Biochemist: A lone cysteine sits in the helical site where a nanobody meets our target, a DUF3069 domain-containing protein from Vibrio.

The target reads: MSDNQITLTIDDASPELKQVIVFDEVPEGMHDMLVSIHHASMASVQQAWDQLPKSAQNVVDNFEQFHALVTVGQGFAGVQLLEEFDSMPQTQNLTDEQKEASRASMLNDVLERCVKDMVKQVKKARRDPILKSEFVEVFKR

The starting nanobody, numbered sequentially rather than by an antibody scheme, reads: EVQLVESGGGLVQAGGSLRLSCVASGIFIFFTRMAWYRQPPGNERDWVATIGFIRTYYADSVKGRFTVSRDNAKNTLYLQMNSLEPEDTATYYCWDGSDDIWGQGTLVTVSS

The predicted pose of the binder on its target:
């Protein structure tokens, strides 16, 4: 294990990420992965947020809420893919470095789709008061 | 490509229970409002239930008997149907509210 590796746990999670974890009843086994992908995805999700028109940004309270929703979606979308990758005979011969590179690539592909989907939803919510109110309510409970 | 595949339909006696599943691919259901509709033989497609981020919504005819839910890790939408009545006989469809995509349906027949 490299000296450069950072291990993040639920104690490192932002308040917004914790709120979505609780709201969606995210299984405990996913919590540390969510913190790790949240940390790793900040720059790319920030870039997507900054490219949104102000009217779409106003659908949620702030970037932190947007990022938390993207992160939990990424975790749910990626969990089965990662489990399948880890259990395949073909992957058992890879080095730890090759496995980590492949897992990171898969999670990044999932992240790109999740960002695209979340952008679509916040843009739609500008014209959908029910959907808009549901985004707000995720964080007020 | 977005696909929704319903399953779990079948023949059940009145008063019985059945759980329908809708497996989604090409989308992540976490981000979208999903719904169940049903089409009784020879009739129009009727709304049954909707699931959003926070809330679930039900047609009056199914309130208290049906429960919509989802398993985000499996990308699957469910409809738990209890206390089934012959008038619940229909082909049940799941619907992706973001892309306006429908599944191909699963037939539920409730016998008296």
């Amino acid at each position: 294990m490299s000296d450069n590796q950072i291990t993040l746990t639920i104690d490192d999670a932002s308040p917004e990420l914790k709120q979505v974890i609780v709201f969606d009843e995210v299984p405990e086994g996913m919590h540390d992965m969510l913190v790790s992908i949240h940390h790793a995805s900040m720059a790319s999700v920030q870039q997507a947020w900054d490219q949104l028109p102000k009217s779409a940004q106003n659908v949620v309270d702030n970037f932190e809420q947007f990022h938390a929703l993207v992160t939990v979606g990424q975790g749910f979308a990626g969990v089965q893919l990662l489990e399948e990758f880890d259990s395949m005979p073909q992957t058992q011969n890879l080095t730890d470095e090759q496995k980590e590179a492949s897992r990171a690539s898969m999670l990044n592909d999932v992240l790109e789709r999740c960002v695209k989907d979340m952008v679509k939803q916040v843009k739609k919510a500008r014209r959908d008061p029910i959907l808009k109110s549901e985004f707000v309510e995720v964080f007020k409970r | 490509e977005v696909q929704l595949v319903e399953s779990g339909g079948g023949l059940v006696q009145a008063g019985g229970s059945l759980r329908l599943s809708c497996v989604a691919s090409g989308i992540f259901i976490f981000f979208t409002r999903m719904a169940w509709y049903r089409q009784p033989p020879g009739n129009e497609r009727d709304w049954v239930a909707t699931i959003g981020f926070i809330r679930t919504y039900y047609a009056d005819s199914v309130k208290g008997r049906f429960t919509v839910s989802r398993d985000n890790a499996k990308n699957t939408l469910y409809l738990q149907m209890n206390s089934l009545e012959p008038e619940d006989t229909a082909t049940y469809y799941c619907w992706d509210g973001s892309d306006d995509i429908w599944g191909q349906g699963t037939l539920v027949t409730v016998s008296s």

Structural biologist: That cysteine is target C114, contacted by the binder's CDR1 loop. All structures and binding effects here are computed predictions, not laboratory measurements.

Biochemist: The first candidate carries R55H, in CDR2, where arginine forms a salt bridge with target E137. True or false: it weakens binding.

Structural biologist: False; predicted binding barely shifts, so the starting design remains the incumbent. Histidine lies against target E134 and E137 and hydrogen-bonds to both, which may offset the lost bridge.

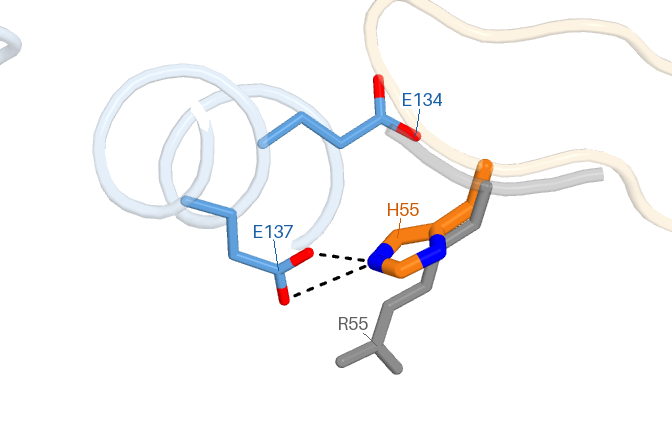
R55H beside target E134 and E137, with the old side chain gray, the new one orange and target residues blue. Dashes in these pictures mark polar contacts in a single prediction; the description keeps to bonds found in a majority of the models.

Biochemist: R33P, in CDR1, removes a salt bridge to target D128. Is binding increased, decreased or unchanged?

Structural biologist: Essentially unchanged in the model, and R33 stays. Proline only grazes target Q121 and L131, suggesting that the bridge contributes little.

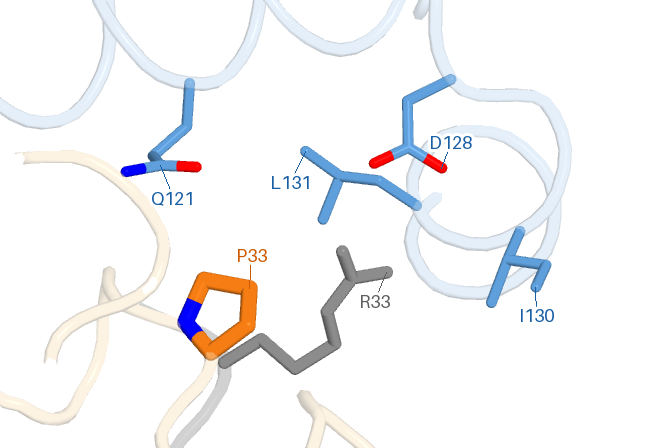
R33P with target Q121, D128 and L131.

Biochemist: Binder Y57, in CDR2, hydrogen-bonds to target E134. What's the outcome of Y57R?

Structural biologist: A large predicted reduction, so it is dropped. Arginine might seem suited to a glutamate, but no reliable pose emerges to explain the loss.

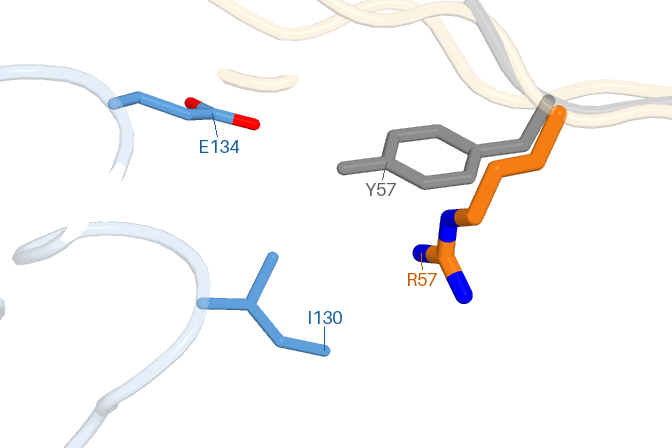
Y57R near target I130 and E134.

Biochemist: Binder F53, also in CDR2, rests against target L131, E134 and F135, with a backbone hydrogen bond to E134. Which way does F53Y push binding?

Structural biologist: Steeply downward, by prediction. The binder's placement becomes uncertain; perhaps this largely nonpolar spot cannot accommodate an added hydroxyl.

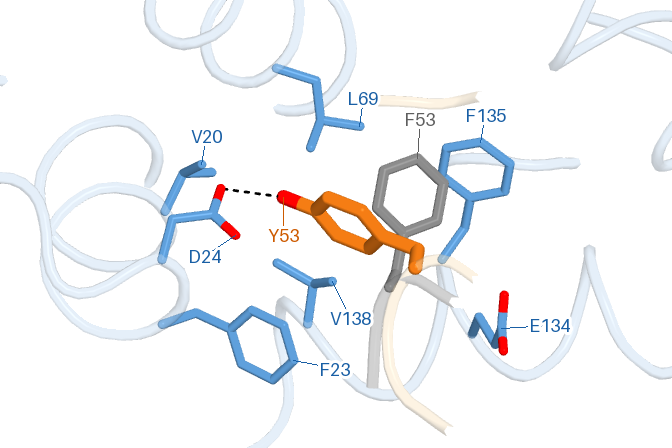
F53Y among target F23, L69, E134 and F135.

Biochemist: Next come F28Y, R55H and Y57P together. Binder F28, in CDR1, touches target A77, V110, R113 and C114, while R55 and Y57 engage target E137 and E134. Is binding lower or higher?

Structural biologist: Higher, as modelled, making this the incumbent. Y28 keeps the same neighbours, H55 contacts and hydrogen-bonds to target E134, and P57 has no stable partner. Binder F53 loses target L131. No single mutation can take the credit, though Y57's hydrogen bond appears dispensable here.

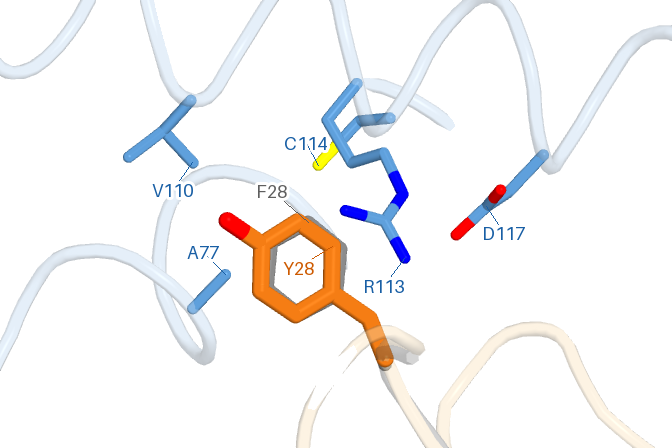
F28Y with target A77, V110, R113 and C114.

Biochemist: Binder F53 still touches target E134 and F135. True or false: F53E weakens binding.

Structural biologist: True, predicted binding is far weaker, and F53 stays. There is no trustworthy pose, but a carboxylate would plausibly sacrifice nonpolar contact and repel target E134.

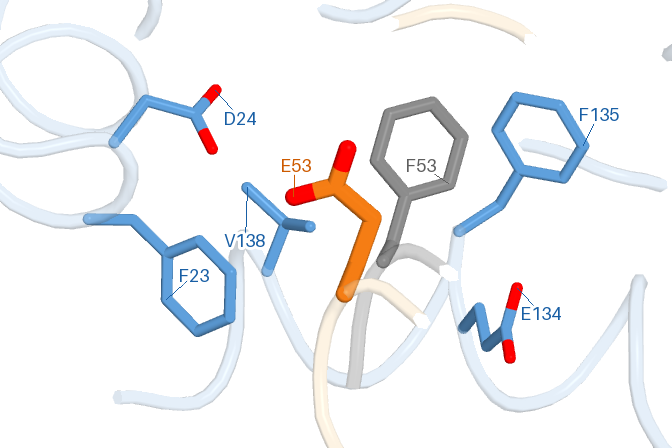
F53E among target F23, E134 and F135.

Biochemist: Another candidate combines Y28F, I54R and H55R. Binder Y28 sits by target C114, H55 by target E134, and I54 against target F23, E134, E137 and V138. How would you classify the effect?

Structural biologist: Greatly decreased in the prediction, so none is kept. The pose is unresolved. Adjacent arginines may crowd a partly hydrophobic patch, but the three effects cannot be separated.

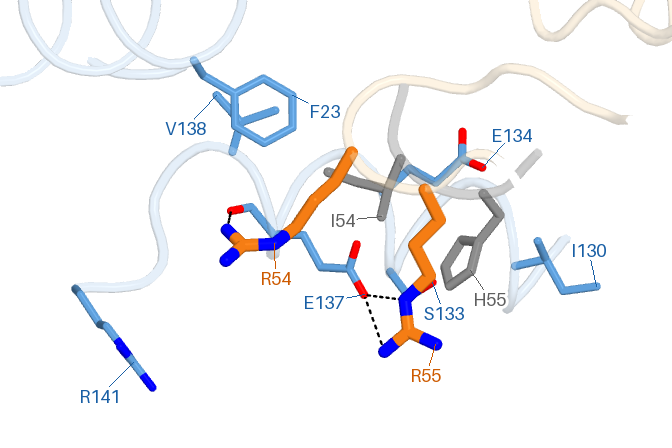
I54R and H55R near target F23, E134, E137 and V138.

Biochemist: What comes of I54V alone, trimming that same isoleucine beside target F23 and V138?

Structural biologist: A predicted improvement, and a new incumbent. Valine keeps target F23, E134 and E137 but releases V138. Binder Y28 gains a backbone hydrogen bond to target D117, F53 regains target L131, and H55 loses one hydrogen bond to target E134. The smaller side chain may let the loops settle better.

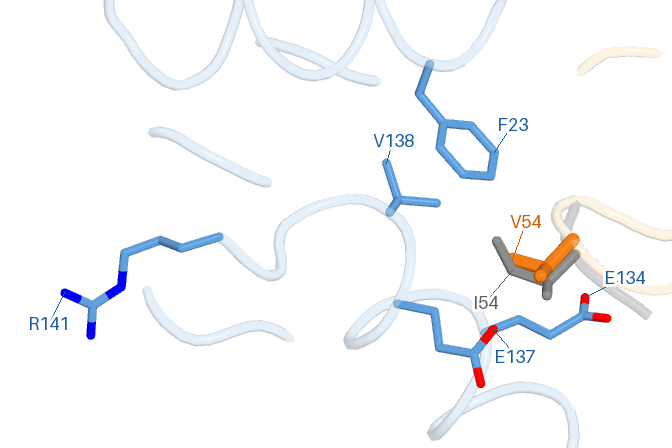
I54V with target F23, E134, E137 and V138.

Biochemist: Binder Y28 now has that backbone bond, plus target A77, V110, R113 and C114 as neighbours. Is binding lower or higher after Y28F?

Structural biologist: Lower, the model says, so tyrosine stays. Phenylalanine keeps the neighbours but loses the bond to target D117. Since that is a backbone bond, the hydroxyl may help indirectly, by positioning the loop.

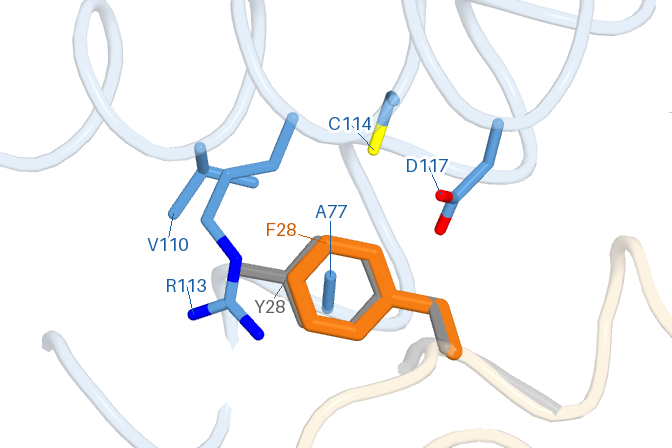
Y28F with target A77, V110, R113, C114 and D117.

Biochemist: In CDR3, binder S98 hydrogen-bonds to target Q121. True or false: S98H weakens binding.

Structural biologist: True, it is predicted to be weaker and is set aside. Histidine leans on target K120 instead, and binder Y28 loses its bond to target D117. Little serine probably fits this polar spot better.

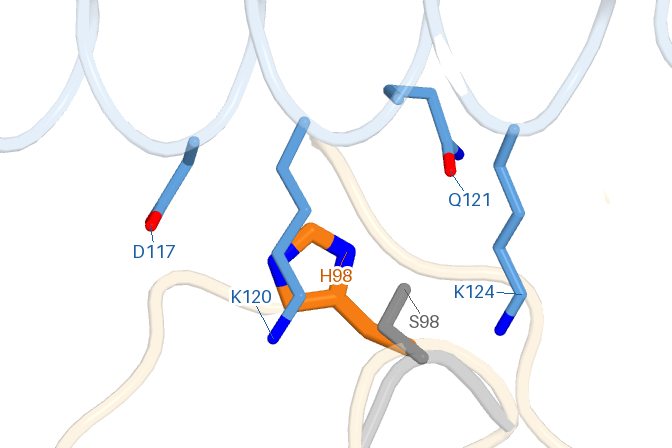
S98H near target K120 and Q121.

Biochemist: Now take I27V, F31L and T32I, all in CDR1. Binder I27 brushes target R113 and D117, T32 skims target Q121, and F31 nestles among target V70, G73, C114, D117 and M118. Increased, decreased or unchanged?

Structural biologist: Computed binding is sharply decreased, and the incumbent stands. No dependable pose results. Losing the well-surrounded ring is my suspect, though this candidate does not isolate it.

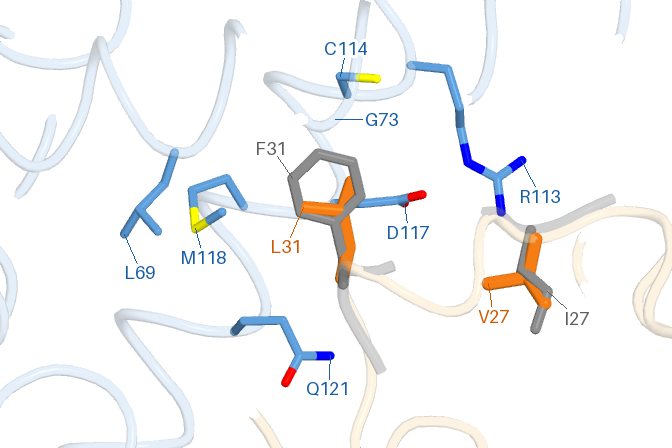
F31L and I27V with target G73, R113, C114, D117 and M118.

Biochemist: What's the outcome of R33M, replacing the arginine paired with target D128?

Structural biologist: No meaningful predicted shift, so R33 remains. Methionine lies against target I130 and L131. Binder V54 and H55 gain hydrogen bonds to target E134, while F53 loses target L131. As with proline, the charge seems optional.

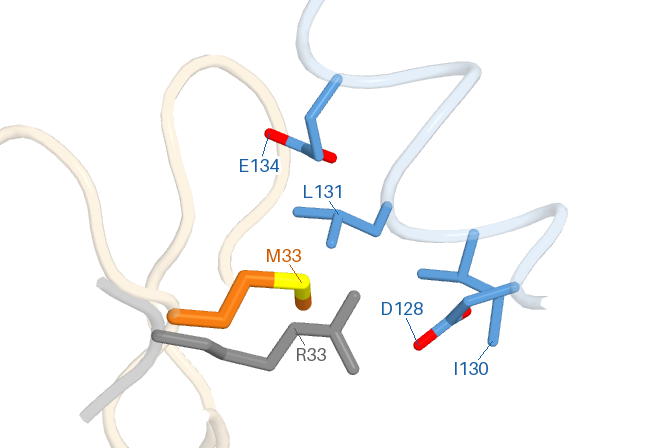
R33M with target D128, I130 and L131.

Biochemist: Binder T32 hardly reaches target Q121. In which direction does T32R push binding?

Structural biologist: Upward in the prediction, and it becomes the incumbent. Arginine forms a salt bridge with target D117, which likely outweighs the nearby positive charge of target K120. Binder V54 gains a backbone hydrogen bond to target E134, while Y28 loses its bond to target D117 and F53 leaves target L131.

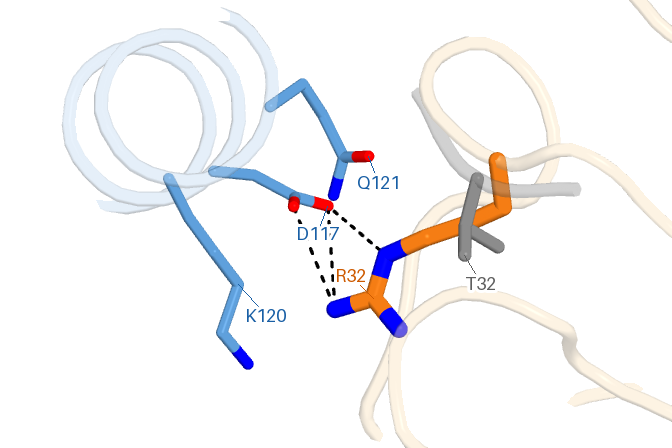
T32R with target D117, K120 and Q121.

Biochemist: Binder F53 now contacts target E134, F135 and V138. Is binding lower or higher with F53L?

Structural biologist: Much lower, as computed, so F53 is retained. Leucine keeps the backbone bond and target F135 and V138, but no longer presses against E134, and binder Y28 loses target V110. Hydrophobicity alone seems insufficient without the ring's size and shape.

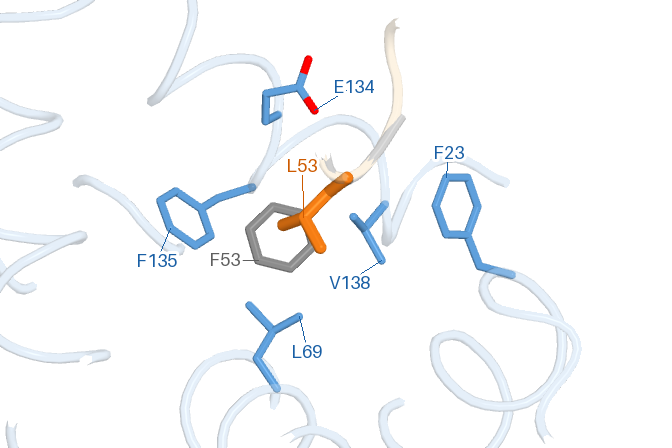
F53L with target E134, F135 and V138.

Biochemist: Binder V54 currently touches target F23, E134, E137 and V138. True or false: V54A weakens binding.

Structural biologist: False; expected binding hardly moves, and valine stays. Alanine gives up only target V138, while binder H55 trades a hydrogen bond to target E137 for contact with target S133. Bulk seems unnecessary here.

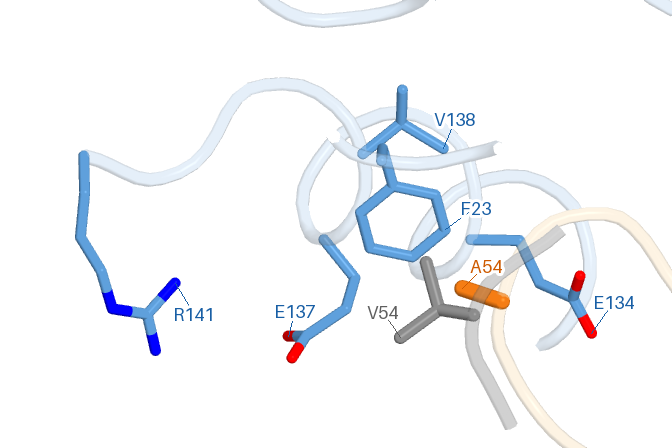
V54A with target F23, E134, E137 and V138.

Biochemist: How would you classify F31L alone, replacing the ring amid target V70, G73, C114, D117 and M118?

Structural biologist: Predicted binding is greatly decreased, so it is rejected. Leucine touches only target L69, and contacts shift widely. Binder Y28 and V54 lose packing, F53 picks up target F23 and L131, and framework N72 hydrogen-bonds to target D24. The ring probably seats the whole binder.

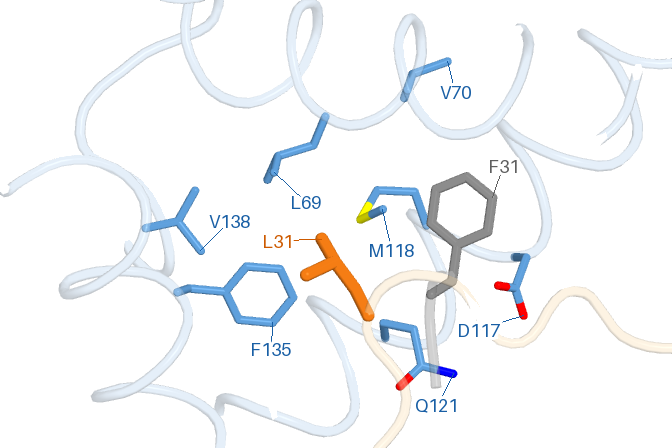
F31L among target L69, V70, D117 and M118.

Biochemist: Which design comes out best overall?

Structural biologist: The one carrying F28Y, T32R, I54V, R55H and Y57P. It is predicted to bind far better than the start, with a confidently modelled interface.

Its sequence is: EVQLVESGGGLVQAGGSLRLSCVASGIYIFFRRMAWYRQPPGNERDWVATIGFVHTPYADSVKGRFTVSRDNAKNTLYLQMNSLEPEDTATYYCWDGSDDIWGQGTLVTVSS

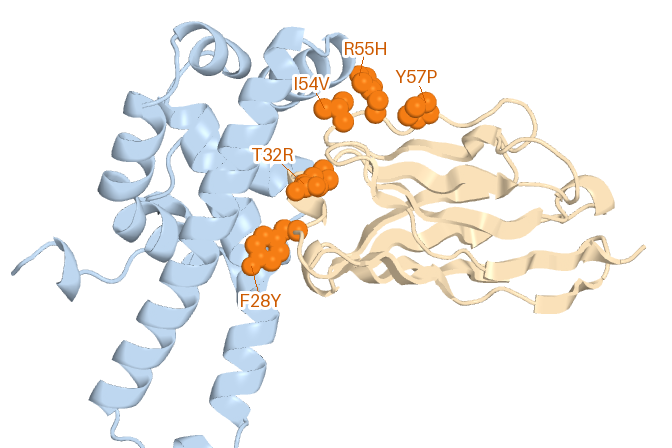
The final complex, with the target pale blue, the binder pale orange and side chains that differ from the start as orange spheres.

Biochemist: So what does this target want from a binder?

Structural biologist: The predictions favor phenylalanines at binder positions 31 and 53, against target C114 and F135 respectively. They prefer tyrosine to phenylalanine at 28, a small nonpolar residue at 54, arginine at 32 to pair with target D117, and serine at 98 for target Q121. Binder F30 also lies against the helix bearing target F76, though no candidate varies it.

Binder positions 33 and 55 can give up their salt bridges at little predicted cost. The models argue against leucine at 31 or 53, tyrosine or glutamate at 53, histidine at 98, and arginine at 57, however inviting the target's nearby glutamates look.